Interviewer: The target is the CRISPR-associated protein Cas2 from Pseudomonas: MIRVLLSLDLEKSEDQRDDFYAILESKGWKKTKDVDTVWTIKFTKLDPDNEDHYKRIRNRLASVFIEAATELKLKRVRYVAQLGNAEVIARVIKKADDKYKCFGGVLYPEK

The starting nanobody, numbered sequentially along its chain, is: DVQLQASGGGSVQAGGSLRLSCVASQNINLFILLGWYRQVPGSQRERVALIYKDKPIYAGSVEGRFTISRDNAKNSIYLQMNNLKPEDSAVYYCRARSKKEYWGQGTQVTVSS

This is the structural model for those sequences.
């Protein structure tokens, strides 16, 4: 089992936010009650000792968010995610060359 | 422009059933999100049930009692409401979303004790 904790930051209108949330819920993601940007999901059949399984999750996150951003015409989706015991990742979904793509993000402010 | 016509509201006793219908003026396959919202006067509209592509999503308060469905040939979506409770009393609005969102005019549902 690999558990995922994810925090989202959307640059969008208020109606796009609710629709994006509904799309995540349809894919089995759960939003936490008291922390507004935080989502969880678990992959019960994936092995925490198999690195290819972590790659599958990273790719699924990117594909889900690219699809949702494309359909809703979001300006930007930023996310930070912890996948099991792996290092925290940061990503940015935005439009480049007329297509939504996933880019590496920055976890901490630069000095 | 897209027109949505909601119907099927009415008055029922608690435990009763109603079926809401919403007919769209365009092919409903063009929409990313289709569904139902409800509003009690003085409150914000709340999500009841949506379809994202082929996957239904329900509010926790209606899960197991309400069923959303679609008929692409009739450009229609439906909400089957079973085991109705007084708390379900509201104006129900259908909504369709692609690049823009479109709302129906609403249909009143009243559930008496």
């Amino acid at each position: 089992m690999i558990r995922v904790l994810l925090s989202l930051d959307l640059e969008k209108s208020e109606d796009q936010r609710d629709d994006f949330y509904a799309i995540l819920e349809s894919k089995g993601w759960k939003k936490t009650k008291d922390v507004d940007t935080v989502w969880t999901i678990k992959f019960t059949k994936l092995d925490p000792d198999n690195e290819d399984h972590y790659k599958r999750i990273r790719n699924r996150l990117a594909s889900v968010f690219i699809e949702a951003a494309t359909e809703l015409k979001l300006k930007r989706v930023r996310y930070v995610a912890q996948l099991g015991n792996a290092e925290v990742i940061a990503r940015v979904i935005k439009k480049a060359d007329d297509k939504y793509k996933c880019f590496g993000g920055v976890l901490y402010p630069e000095k | 422009d897209v027109q949505l016509q909601a119907s099927g509201g009415g008055s029922v006793q608690a435990g009763g059933s109603l079926r809401l219908s919403c007919v769209a003026s365009q092919n409903i396959n063009l929409f990313i999100l289709l569904g139902w919202y409800r509003q009690v006067p003085g409150s914000q509209r709340e999500r009841v049930a949506l379809i994202y592509k082929d996957k239904p999503i329900y509010a926790g308060s209606v899960e197991g009692r309400f069923t959303i469905s679609r008929d692409n040939a009739k450009n229609s979506i439906y909400l089957q409401m079973n085991n109705l409770k007084p708390e379900d009393s509201a104006v129900y609005y259908c909504r369709a979303r692609s690049k823009k969102e479109y709302w129906g005019q609403g249909t009143q549902v009243t559930v008496s004790s």

Designer: Every structure and effect here comes from comparing computed predictions, not from measurement.

Interviewer: Say whether Y52K, K55R and E101Y in the nanobody together raise binding.

Designer: They don't; they lower predicted binding sharply. In the starting design, our template, Tyr52 of CDR2 rests against the target's Ile23 and Glu71 and hydrogen bonds to the latter. Lys55 grazes the target's Ser26, and Glu101 of CDR3 sits near its like-charged Asp15. The mutant has no reliable pose, so any relief of that repulsion seems outweighed.

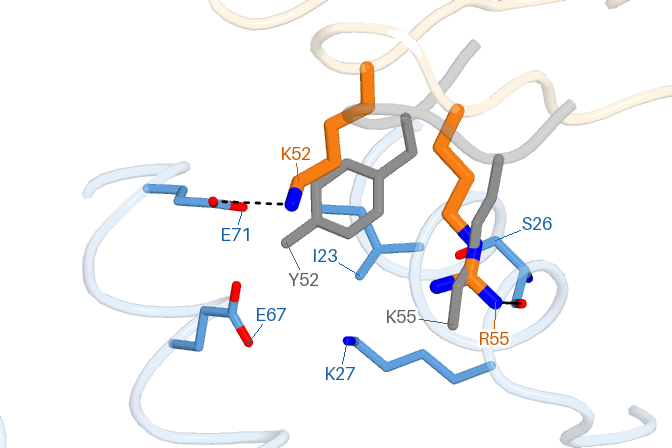
Y52K and K55R near target Ile23, Ser26 and Glu71, with old side chains gray, new ones orange and target residues blue. In every panel, a dashed line is a polar contact in that particular model; some don't hold up in repeat predictions, and the text doesn't count them.

Interviewer: Is Y52E alone harmful or helpful?

Designer: Very harmful, the prediction suggests, and the nanobody can't be placed with confidence. Glutamate removes the aromatic ring and would put a negative charge beside the target's Glu71, probably turning a hydrogen bond into repulsion.

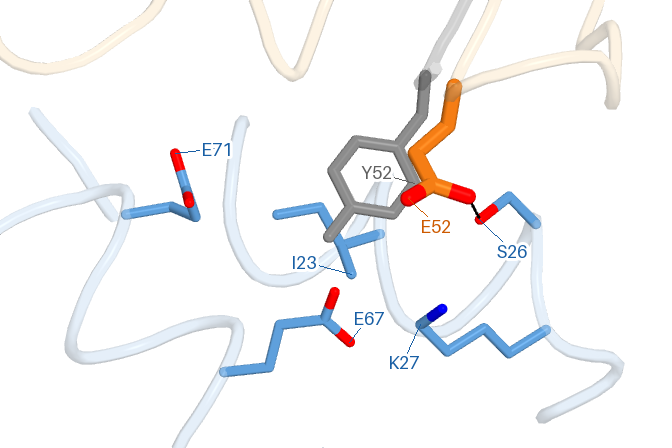
Y52E near target Ile23, Glu67 and Glu71.

Interviewer: What happens to binding if we go with I32K, L33K and K55R?

Designer: It is predicted to get much weaker. In CDR1, Ile32 lies against the target's Glu71 and Leu33 against its Asp19. Lysines might seem suited to those acids, but no dependable pose emerges. Burying their charges may be costly, though I can't single out one substitution.

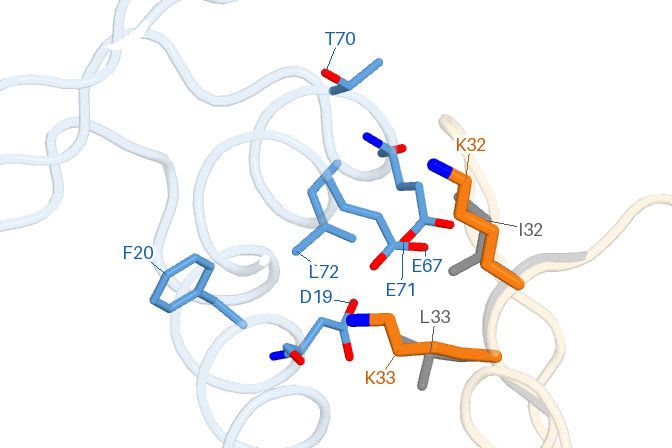
I32K and L33K, overlaid on the template's pose, near target Asp19, Glu71 and Leu72.

Interviewer: Say whether R97D raises binding.

Designer: It doesn't; modelled binding drops steeply, with no settled pose. Arg97 in CDR3 forms salt bridges with the target's Asp15 and Asp19. Aspartate can make neither and would probably be repelled by both.

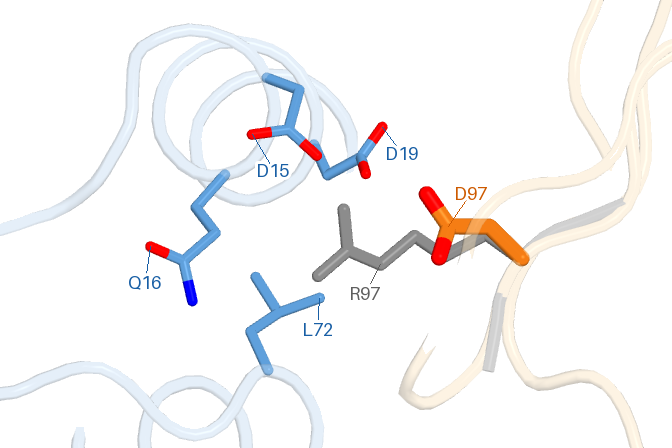
R97D, overlaid on the template's pose, near target Asp15 and Asp19.

Interviewer: Is combining L33N, K55V and I57V harmful or helpful?

Designer: Helpful, by the prediction, and this mutant becomes the template. Where Leu33 only leans on the target's Asp19, Asn33 hydrogen bonds to its side chain and backbone. Val55 settles against the target's Ser26, and position 57 shifts from the target's Ala22 and Ser26 to its Glu25 and Ser26.

Elsewhere, the target's Asp18 gains a hydrogen bond from framework Tyr37 and a salt bridge from framework Arg47, while the binder's Leu50 meets that same Ala22. Smaller side chains may let the nanobody sit closer to the helix, but the credit belongs to the group.

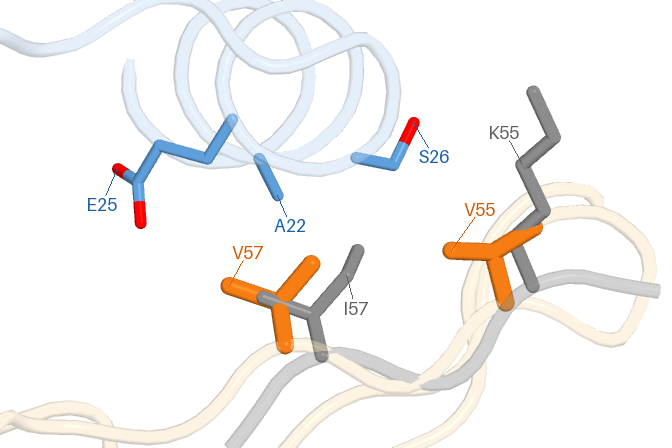
I57V and K55V near target Ala22, Glu25 and Ser26.

Interviewer: What happens to binding with N29L?

Designer: It improves in the prediction, so Leu29 joins the template. Neither asparagine nor leucine at this CDR1 position keeps a contact with the target, so the contacts don't explain the gain.

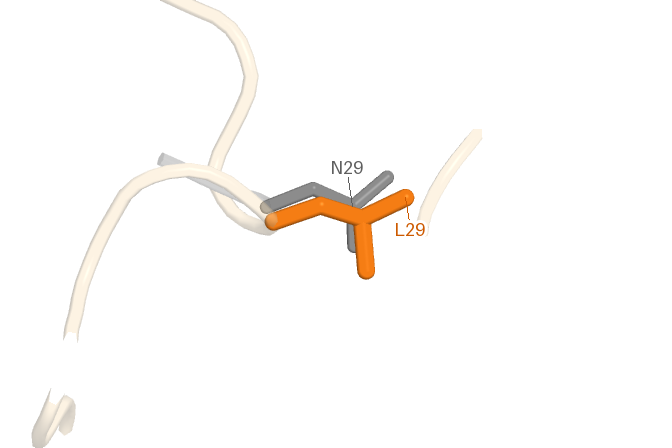
N29L in the nanobody, with no target residue close enough to draw.

Interviewer: Say whether N33Y, V55A and R95Q raise binding.

Designer: They don't; computed binding falls a long way, and the pose becomes uncertain. The template holds the target's Asp19 through Asn33's hydrogen bonds and Arg95's salt bridge. A bulky tyrosine and a neutral glutamine plausibly undo that grip, while alanine offers the target's Ser26 less surface than Val55 does.

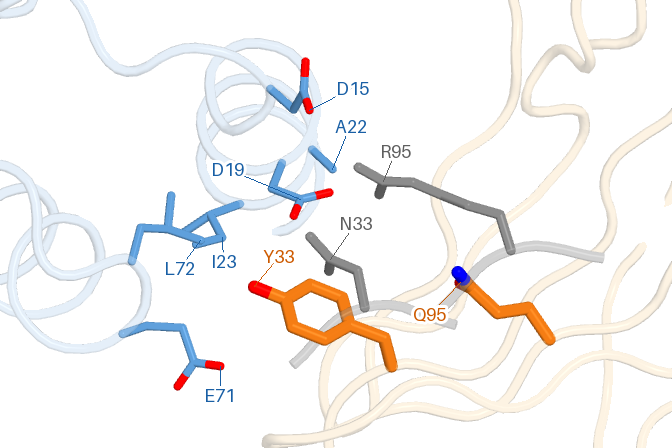
N33Y and R95Q near target Asp15, Asp19 and Ala22.

Interviewer: Are I28V, L30T and K99D harmful or helpful?

Designer: Neither, apparently; predicted binding is about level, and the template stays. None of these positions engages the target consistently, before or after. Asn33 loses its bond to the backbone of the target's Asp19, with no evident net cost.

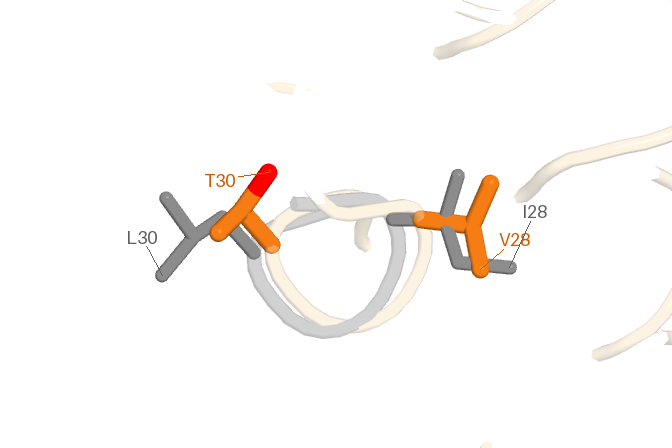
I28V and L30T, with no target residue in drawing range.

Interviewer: What happens if we go with S98L?

Designer: Nothing really; modelled binding is roughly unchanged, so Ser98 stays. This CDR3 position has no lasting target contact with either side chain, which probably leaves the added hydrophobic surface unused.

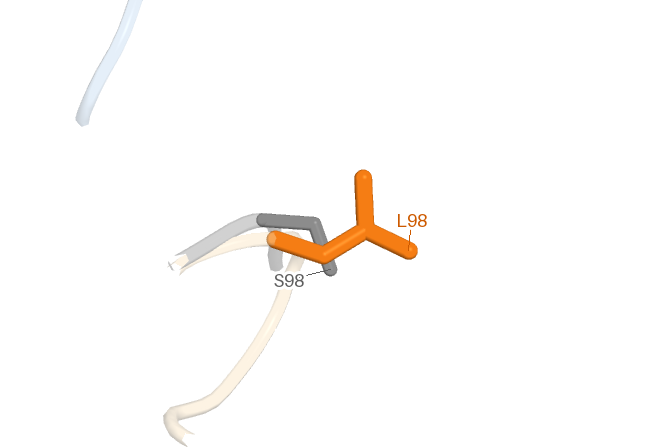
S98L, with no target residue near enough to show.

Interviewer: Say whether L50P, Y52D and R97K raise binding.

Designer: They don't; expected binding is far lower, with no trustworthy pose. In the template, Leu50 covers the target's Ala22, Tyr52 spans its Ile23, Ser26 and Glu71, and Arg97 reaches its Asp15, Asp19 and Leu72. Proline may distort the backbone, aspartate would face an acid, and lysine keeps arginine's charge without its broad hydrogen-bonding head. Any of these could contribute.

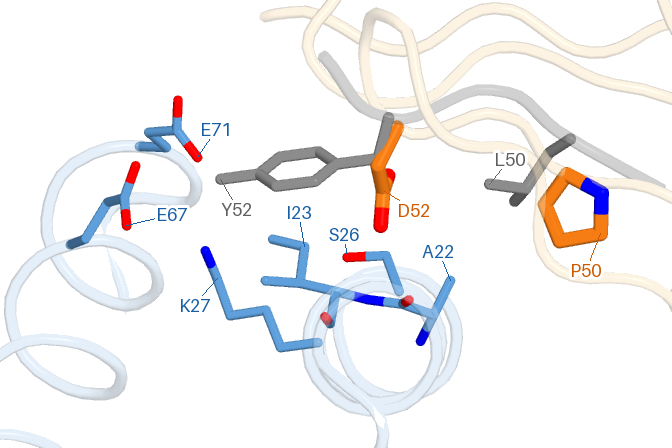
Y52D and L50P, overlaid on the template's pose, near target Ala22, Ile23 and Glu71.

Interviewer: Is L34I harmful or helpful?

Designer: Neither, the prediction suggests, so the template keeps Leu34. Both isomers lack a stable target contact. Asn33's bond to the backbone of target Asp19 and Arg97's contact with target Leu72 disappear, which suggests both are dispensable.

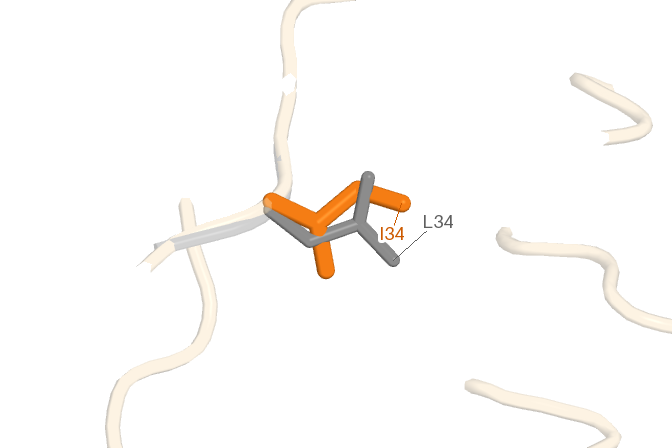
L34I, with no target residue close enough to draw.

Interviewer: What happens to binding if we combine L30T, L34I and K99D?

Designer: It is predicted to improve, and all three enter the template. Unlike Lys99, Asp99 forms a salt bridge with Lys73 in a target loop, while positions 30 and 34 still make no regular contact. The two contacts lost with L34I go again, as does Tyr52's with the target's Ser26.

The new charge pair is a tempting explanation, but K99D with I28V and L30T gives neither bridge nor gain, and L34I alone is flat. The benefit seems to depend on the combination.

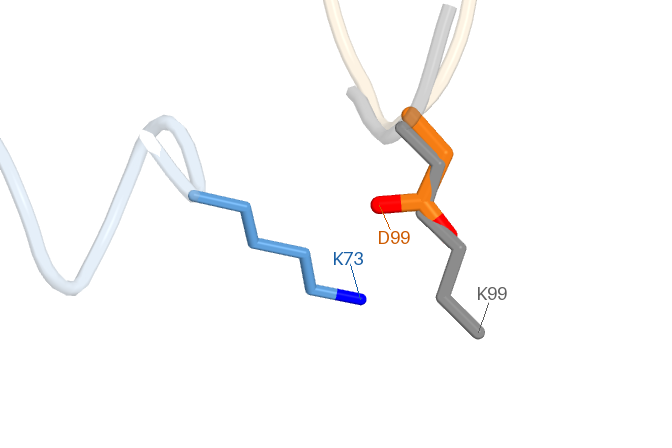
K99D beside target Lys73.

Interviewer: Say whether I32R, L50F and Y58F raise binding.

Designer: They don't; they lower it greatly in the model. Arg32 trades isoleucine's packing against the target's Glu71 and Leu72 for a salt bridge to that glutamate. Phe50 still meets the target's Ala22, and Phe58 loses a faint touch on its Glu25. Although Tyr52 regains the target's Ser26, Asn33 loses its bond to target Asp19, and Arg97 loses its packing there and its bond to the backbone of target Asp15. The larger residues may shift the nanobody off that acidic patch.

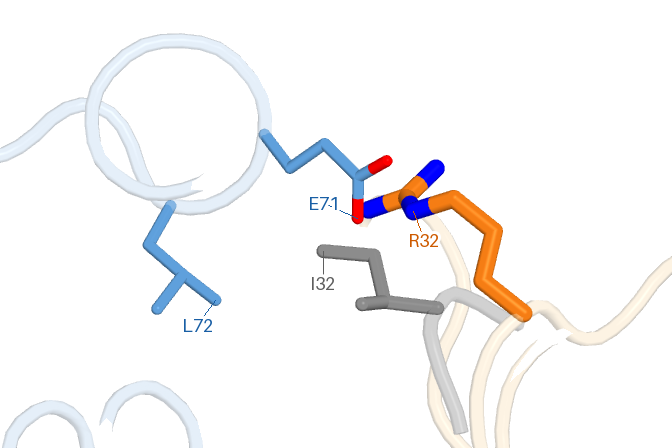
I32R near target Glu71 and Leu72.

Interviewer: Are L50F, Y52I and D99S harmful or helpful?

Designer: Very harmful, as predicted here. Phe50 loses hold of the target's Ala22. Ile52 touches that alanine and the neighboring Ile23, but gives up the target's Glu71. Ser99 drops the bridge to target Lys73, and Arg47 the one to target Asp18. Arg95 gains a bond to the backbone of target Asp15, apparently too little to compensate.

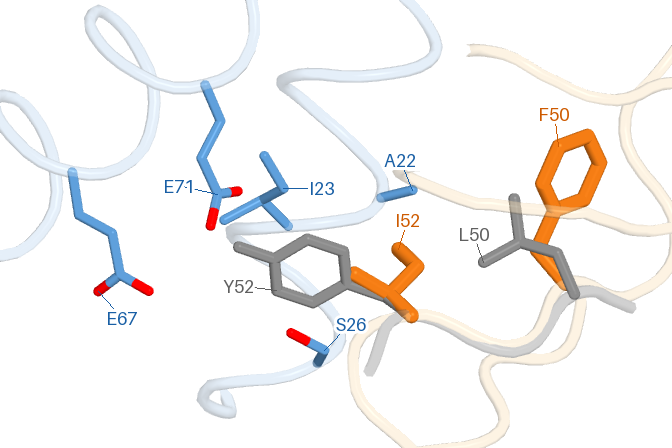
Y52I and L50F near target Ala22, Ile23 and Glu71.

Interviewer: What happens with N33L, Y52K and D99E?

Designer: Predicted binding gets much weaker, and the nanobody docks differently. Position 33 exchanges its hydrogen bond to the target's Asp19 for packing against Asp18 and Ala22 on the same helix. Lys52 leaves the target's Ile23 and Glu71 to pair with its Asp18. Glu99 leaves the target's Lys73 for its Lys27 and makes a backbone hydrogen bond to its Ser26, but lies near its acidic Glu67. New salt bridges need not mean a better interface.

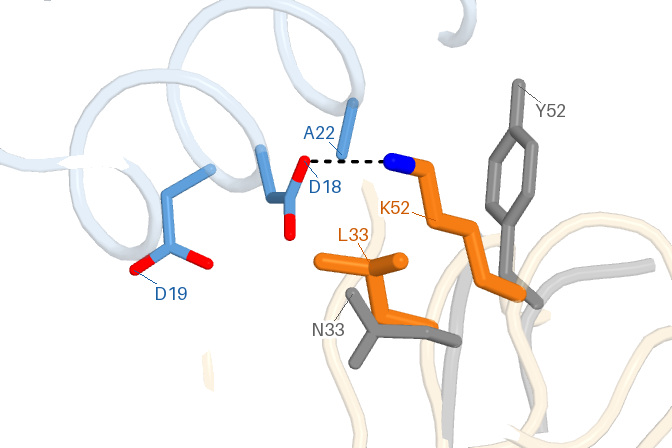
Y52K and N33L near target Asp18, Asp19 and Ala22, with the template overlaid on the mutant's pose.

Interviewer: Say whether Y52I, V57A and Y58W raise binding.

Designer: They don't; computed binding is far weaker, and no clear placement emerges. Isoleucine can't replace Tyr52's hydrogen bond to the target's Glu71, and alanine trims the surface Val57 offers its Glu25 and Ser26. Tryptophan adds bulk where Tyr58 only brushes that Glu25. Their effects can't be separated.

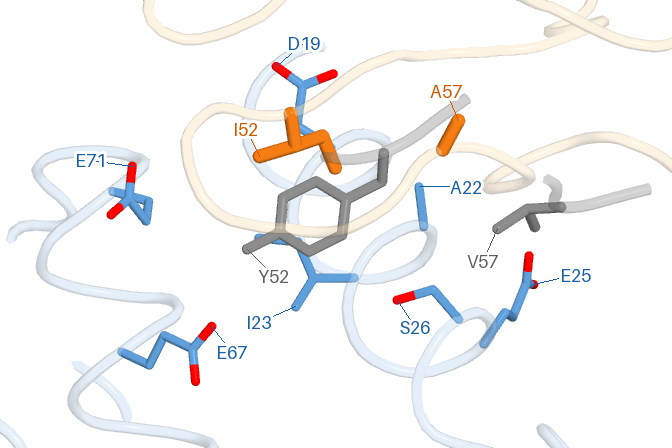
Y52I and V57A near target Ile23, Glu25, Ser26 and Glu71.

Interviewer: Are N33H, R95S and D99N harmful or helpful?

Designer: Severely harmful, going by the prediction, which finds no convincing pose. Asn33 and Arg95 both hold the target's Asp19, and Asp99 pairs with its Lys73. The replacements are polar, but serine and asparagine can't form those salt bridges, and histidine may fit poorly in asparagine's place.

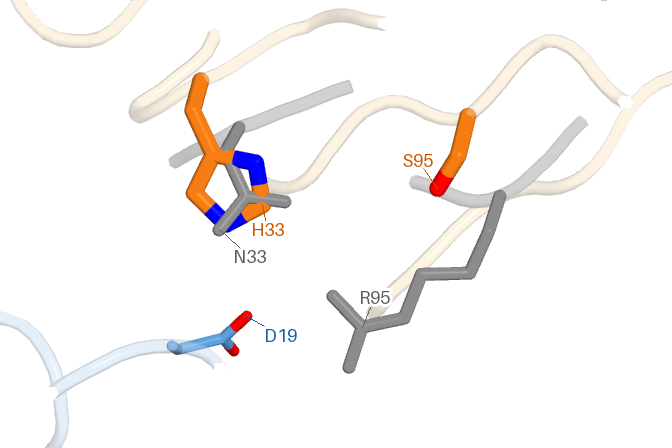
N33H and R95S near target Asp19.

Interviewer: What happens to binding if we go with Y52L alone?

Designer: It gets much weaker in the prediction. Leucine keeps contact with the target's Ile23 but loses both the packing and the hydrogen bond at its Glu71, and Val55 comes away from its Ser26. Hydrophobicity alone seems insufficient here; tyrosine's reach, ring and hydroxyl probably work together.

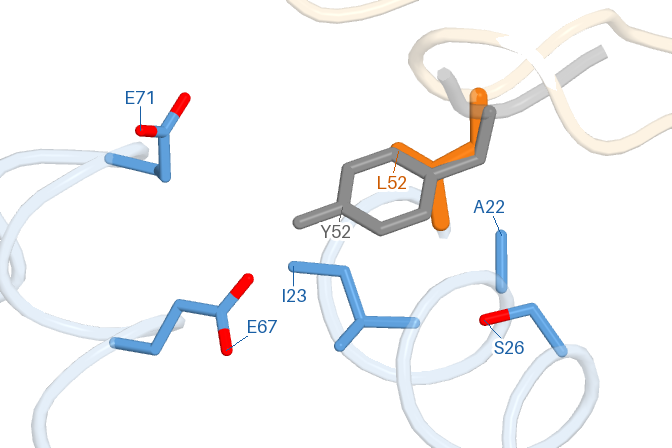
Y52L near target Ile23, Ser26 and Glu71.

Interviewer: Which design comes out best overall?

Designer: The template carrying N29L, L30T, L33N, L34I, K55V, I57V and K99D. It is predicted to bind far better than the start, with a confidently modelled interface. Its sequence is: DVQLQASGGGSVQAGGSLRLSCVASQNILTFINIGWYRQVPGSQRERVALIYKDVPVYAGSVEGRFTISRDNAKNSIYLQMNNLKPEDSAVYYCRARSDKEYWGQGTQVTVSS

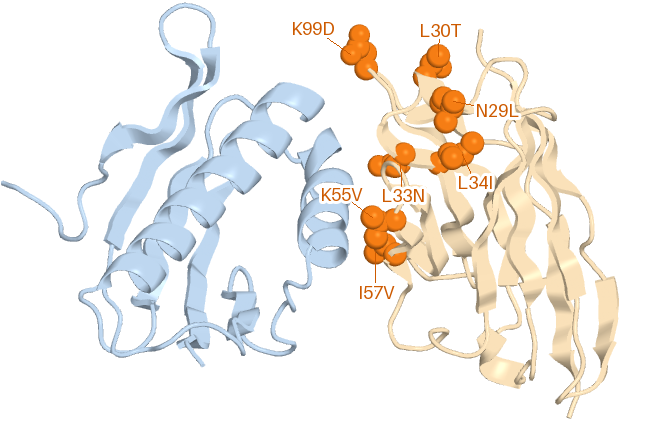
The whole final complex, with the target pale blue, the nanobody pale orange and side chains that differ from the start as orange spheres.

Interviewer: So what does this target want from a binder?

Designer: The predictions favor positive charges and hydrogen-bond donors facing its acidic helices. The binder's Asn33, Arg95 and Arg97 converge on the target's Asp19, with Arg97 also reaching its Asp15. Framework Tyr37 and Arg47 hold the target's Asp18, the arginine also bridging to its Glu25, while the binder's Lys53 pairs with target Glu67 and Glu71. An aspartate at binder position 99 can answer the target's Lys73, given suitable accompanying substitutions.

They also favor tyrosine at binder position 52, spanning the target's Ile23 and Glu71; every mutant replacing it fares far worse. Around it, the best design uses modest aliphatic side chains: Ile32 against target Glu71 and Leu72, Leu50 against target Ala22, and Val55 and Val57 against target Ser26.

The clearest things to avoid in the binder are losing Tyr52 and reversing the charge of Arg97. The predictions also lean against neutralizing Arg95 or putting bulky or charged residues at 32, 33 and 50, though that evidence comes only from combined substitutions.